Researcher: A tryptophan on a strand of the target, a small secreted fungal protein, offers a broad aromatic surface to this nanobody.

Target: MRFSVTSAIAIIAGLTASGSAFVIDTFSGTNCDVVVQTGVNIWDNTCATWPEGFRSFKITVWGGSHQYAYFFAPDNCGSLPGAIGQGYVDSTTNNFRLGDCYHFNGASANAIASYAG

Starting nanobody: QVQLVESGGRLVQTGGSLRLSCAASGDINDRYFIGWFRQAPGKEREFVAAINLSGGIKYYADSVAGRFTISRDNAKNTVALQMNSLKPEDTAIYYCAAWLSSKSPSEVAYWGQGTQVTVSS

With each chain numbered sequentially, how do they meet?

Modeller: The structures and binding effects here are all computed, and none is measured. That tryptophan is W43, and the binder's F33, F47, A50, Y59, W99 and P105 gather against it. The binder's K58 and Y60 form backbone hydrogen bonds with the target's T49 and C47, like one strand beside another.

Researcher: What does P105I do in the binder's CDR3?

Modeller: It is predicted to weaken binding. Proline rests against the target's S18 and W43, while the isoleucine design has no reliable placement. Both are nonpolar, so the ring's shape or its restraint of the backbone may matter.

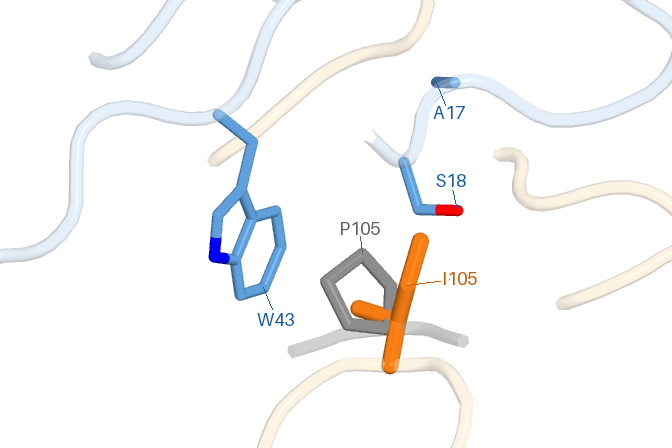
P105I near target A17, S18 and W43, with the old side chain gray, the new one orange and target residues blue. In every panel, a dashed line is a polar contact in that particular model; a bond that most other predictions lack is treated as absent in the text.

Researcher: And S101A with P105S, both in CDR3?

Modeller: Predicted binding is greatly reduced from the start, and the docking becomes uncertain. S101 only grazes the target's N41. Replacing the proline against W43 with a flexible, polar serine is a plausible cause, but the mutations aren't separated.

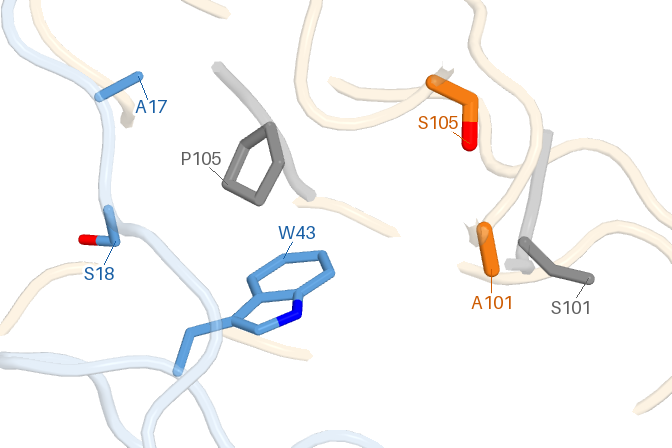
P105S and S101A laid onto the earlier pose, with target A17, S18 and W43.

Researcher: What about Y59E in CDR2 with S104G in CDR3?

Modeller: The modelled interaction gets much weaker, with no dependable arrangement. Y59 hydrogen-bonds to the backbone of target N41 and lies against W43 and A48. Glutamate would put a charge where that ring sits, while glycine removes the side chain touching target G19. Either could contribute.

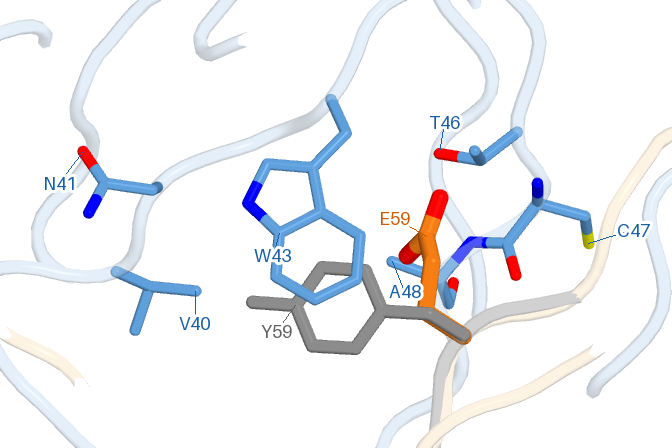
Y59E laid onto the earlier pose, with target V40, N41, W43, T46, C47 and A48.

Researcher: How does P105M fare?

Modeller: It is inferior to the start by the score, and its position on the target is unresolved. Like isoleucine, methionine is hydrophobic, which suggests that greasiness alone cannot replace proline against W43.

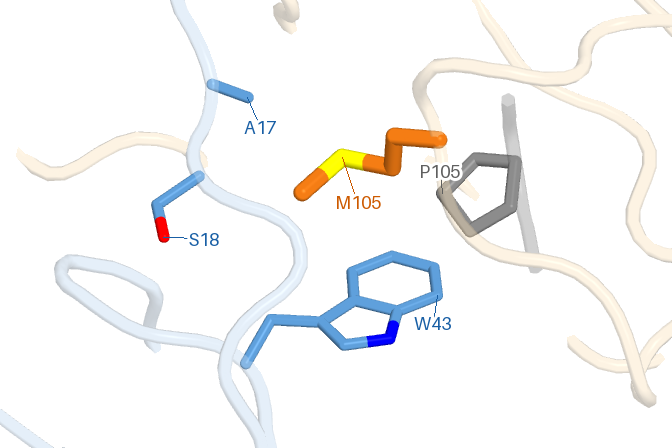
P105M with target A17, S18 and W43.

Researcher: What happens with G56F in CDR2?

Modeller: It is expected to hurt badly. Glycine just brushes the target's T49 and P51, and phenylalanine yields no trustworthy complex. A rigid, bulky ring may fit poorly here, though the contacts don't establish that.

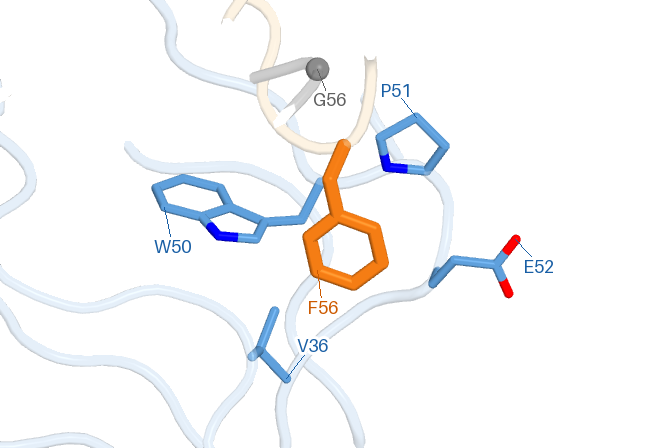
G56F with target V36, W50, P51 and E52.

Researcher: And Y59S together with S104T?

Modeller: Predicted binding falls far below the start, and no pose is convincing. Serine keeps a hydroxyl but probably cannot reach the target's N41 backbone or cover W43 as tyrosine does. Threonine adds a methyl near target G19, and this pair can't reveal its separate effect.

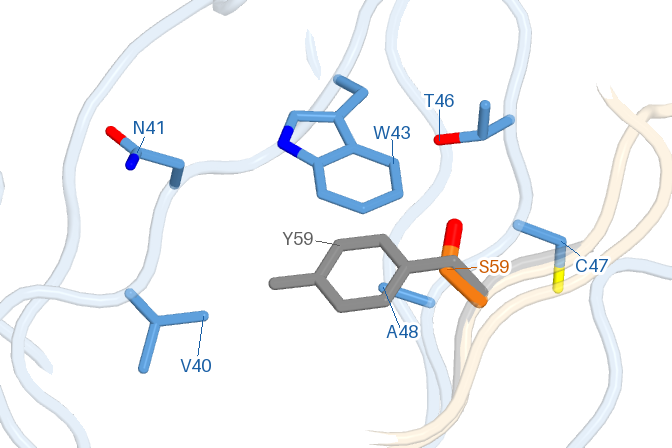
Y59S laid onto the earlier pose, with target V40, N41, W43, T46, C47 and A48.

Researcher: What does I57V do in CDR2?

Modeller: Predicted binding is improved, making this the best design so far. Valine keeps isoleucine's contacts with target Q37, V40 and W50, adds A48, and hydrogen-bonds to Q37 through its backbone. The binder's K58 backbone also gains a further hydrogen bond to target T49. The shorter side chain may let this stretch settle closer.

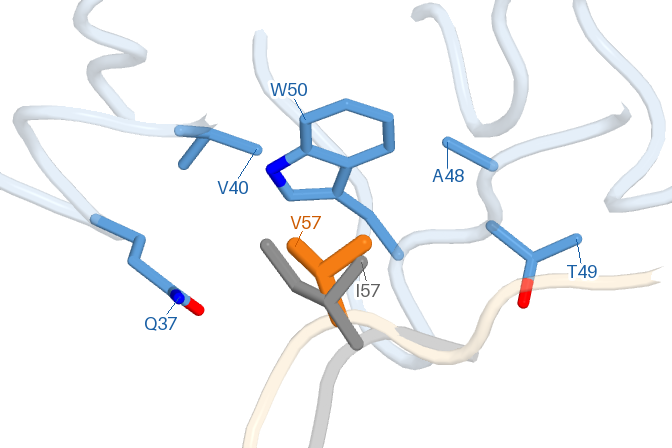
I57V with target Q37, V40, A48, T49 and W50.

Researcher: Keeping V57, what about F33W in CDR1 and K58F in CDR2?

Modeller: That design is far inferior by the score and lacks a settled pose. Tryptophan might crowd the target's W43, where F33 sits. K58 bonds to target T49 through its backbone, which phenylalanine could also do, so those bonds offer no clear explanation.

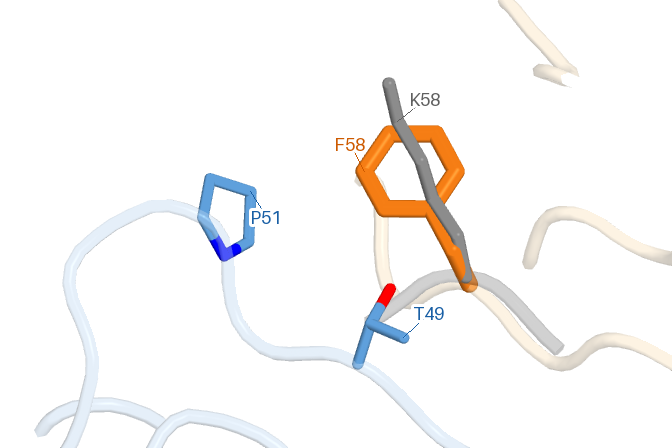
K58F laid onto the earlier pose, with target T49 and P51.

Researcher: And F33I with G56K, also on the V57 design?

Modeller: The modelled interaction gets stronger, and both mutations enter the best design so far. I33 still contacts target W43. Where glycine skimmed Q37 and P51, lysine lies along target V36 and hydrogen-bonds to its backbone, a good use of a long chain with an amine tip.

The pose shifts, so the binder's N52 and S54 hydrogen-bond to target Q37 and its K58 meets P51. V57 loses its Q37 hydrogen bond and A48 contact, and binder D62 loses its hydrogen bond to target Y115. Neither mutation can take sole credit.

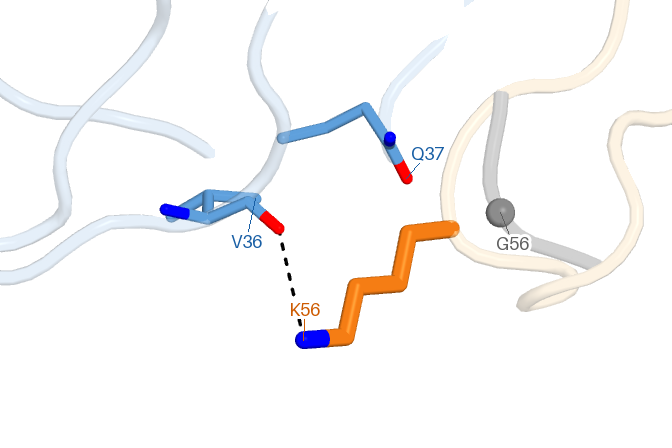
G56K with target V36 and Q37.

Researcher: From there, what do W99Y and S102G do in CDR3?

Modeller: They are predicted to weaken binding greatly. Tyrosine still touches target W43, and glycine makes a backbone hydrogen bond to N41, which serine hardly reaches, but the pose moves. The contacts don't explain the drop, although a smaller ring or looser loop might.

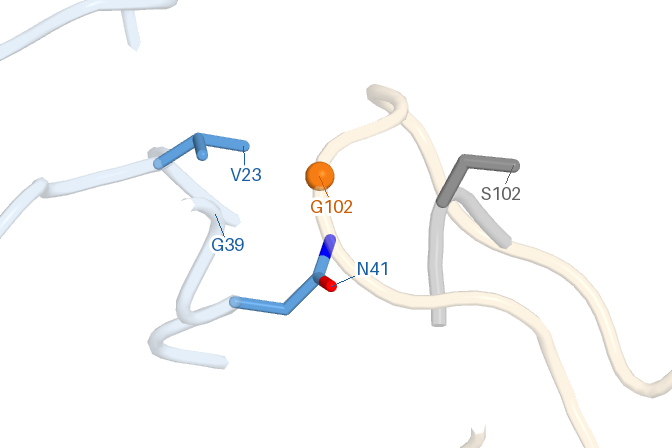
S102G with target V23, G39 and N41.

Researcher: What about Y59E paired with P105A?

Modeller: Predicted binding is sharply reduced against the best design so far, leaving the placement in doubt. Y59 here contacts target W43, T46 and A48 while bonding to the N41 backbone, and P105 also rests on W43. Stripping both rings probably leaves that tryptophan poorly covered.

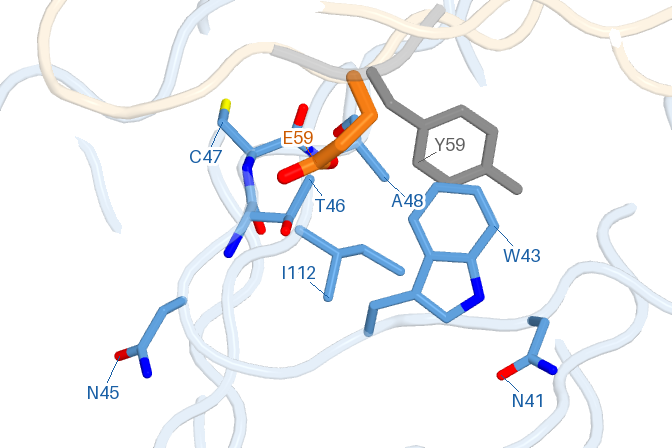
Y59E laid onto the earlier pose, with target N41, W43, N45, T46, C47, A48 and I112.

Researcher: And K58P with S106I in CDR3?

Modeller: The pair is expected to hurt considerably, and no credible pose emerges. Proline lacks the amide hydrogen that strand pairing uses, so it could disrupt K58's backbone bonds to target T49. S106 has no lasting target contact, and its share is unknown.

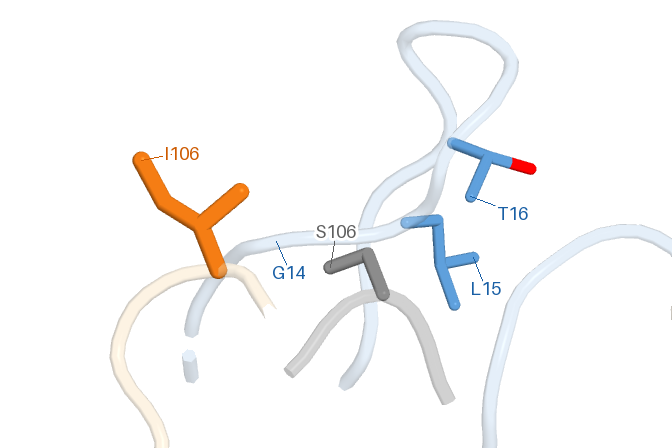
S106I laid onto the earlier pose, with target G14, L15 and T16.

Researcher: How does S104I fare alone?

Modeller: The modelled interaction gets far weaker than in the best design so far. Serine only grazes target W43, yet isoleucine leaves the docking unreliable. The loop may not tolerate the extra bulk or the missing hydroxyl.

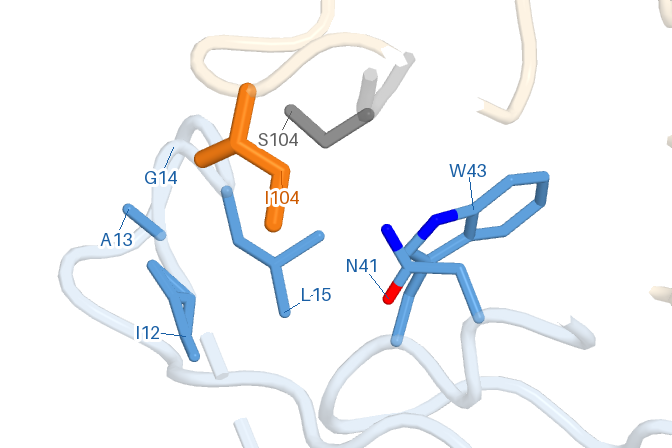
S104I laid onto the earlier pose, with target I12, A13, G14, L15, N41 and W43.

Researcher: And S101I?

Modeller: Predicted binding is greatly reduced, without a well-defined complex. S101 makes only glancing contact with target G39 and N41, which explains little. A small polar residue may help shape the loop.

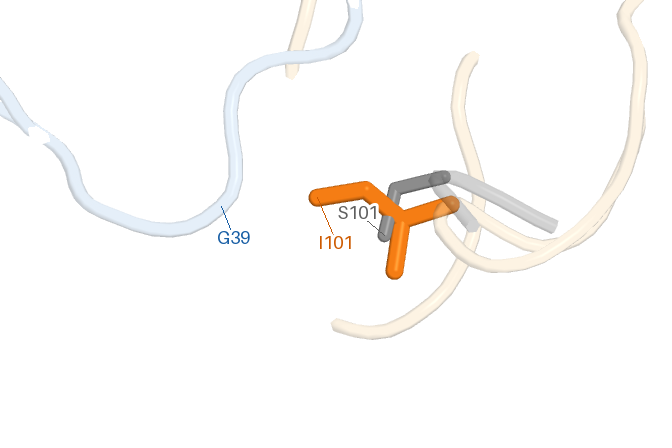
S101I laid onto the earlier pose, with target G39.

Researcher: What about S101F with S106I?

Modeller: This too is far inferior by the score, with an uncertain pose. Large hydrophobic groups replace a serine at the edge of target G39 and N41 and another with no steady contact. That fits a preference for serine at 101, but S106I could contribute.

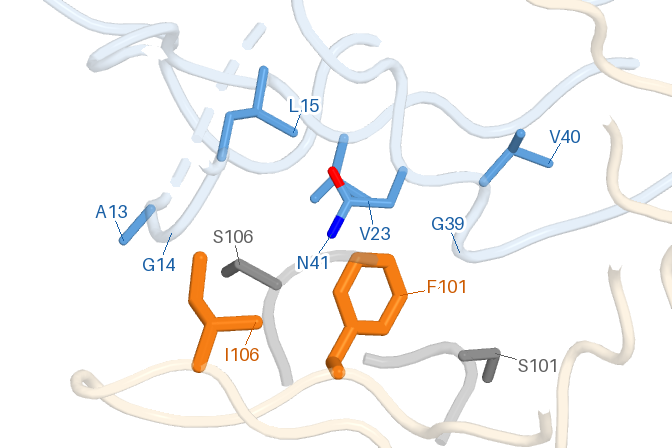
S101F and S106I laid onto the earlier pose, with target A13, G14, L15, V23, G39, V40 and N41.

Researcher: What does S104T do by itself?

Modeller: It is predicted to strengthen binding over the best design so far, and it is kept. Threonine lightly touches target A21 as well as W43, too little to explain the gain clearly. Unlike isoleucine, it stays small and keeps the hydroxyl. Its earlier poor showing with Y59S may therefore reflect the missing tyrosine, though the background also differs.

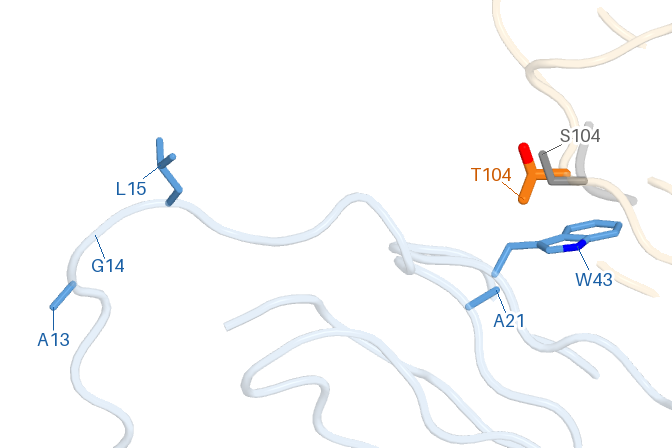
S104T with target A13, G14, L15, A21 and W43.

Researcher: Which design comes out on top?

Modeller: The one carrying F33I, G56K, I57V and S104T. Its predicted binding is much stronger than the start's, and its interface is modelled with confidence.

Final nanobody: QVQLVESGGRLVQTGGSLRLSCAASGDINDRYIIGWFRQAPGKEREFVAAINLSGKVKYYADSVAGRFTISRDNAKNTVALQMNSLKPEDTAIYYCAAWLSSKTPSEVAYWGQGTQVTVSS

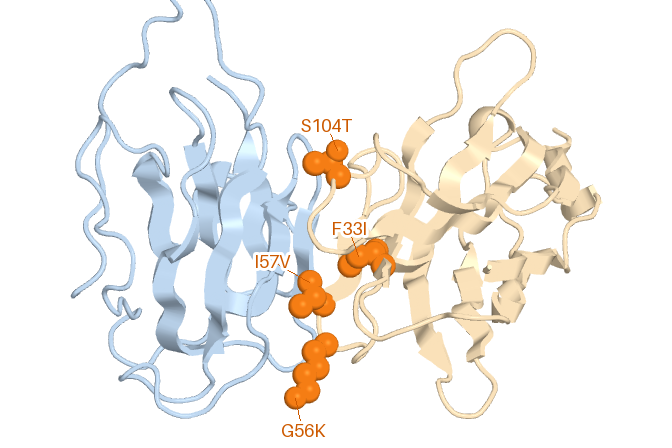
The final complex, with the target pale blue, the binder pale orange and the mutated side chains as orange spheres.

Researcher: So what does this target want from a binder?

Modeller: The predictions favor surrounding target W43 with the binder's aromatic F47, Y59 and W99 and its rigid P105. Target N41 takes hydrogen bonds from Y59 and from the backbone of binder S102 and K103. Target T49 and C47 call for backbone partners at binder 58 and 60. Beside them, compact hydrophobic V57 suits target V40 and W50, polar N52 and S54 suit Q37, and long, flexible K56 reaches V36. Small hydroxyl-bearing residues are favored at binder 101 and 104, with threonine preferred at 104.

The predictions argue against replacing P105, phenylalanine at 56, and isoleucine at 101 or 104. Replacing Y59, K58 or W99 also looks risky, though that evidence comes only from paired mutations.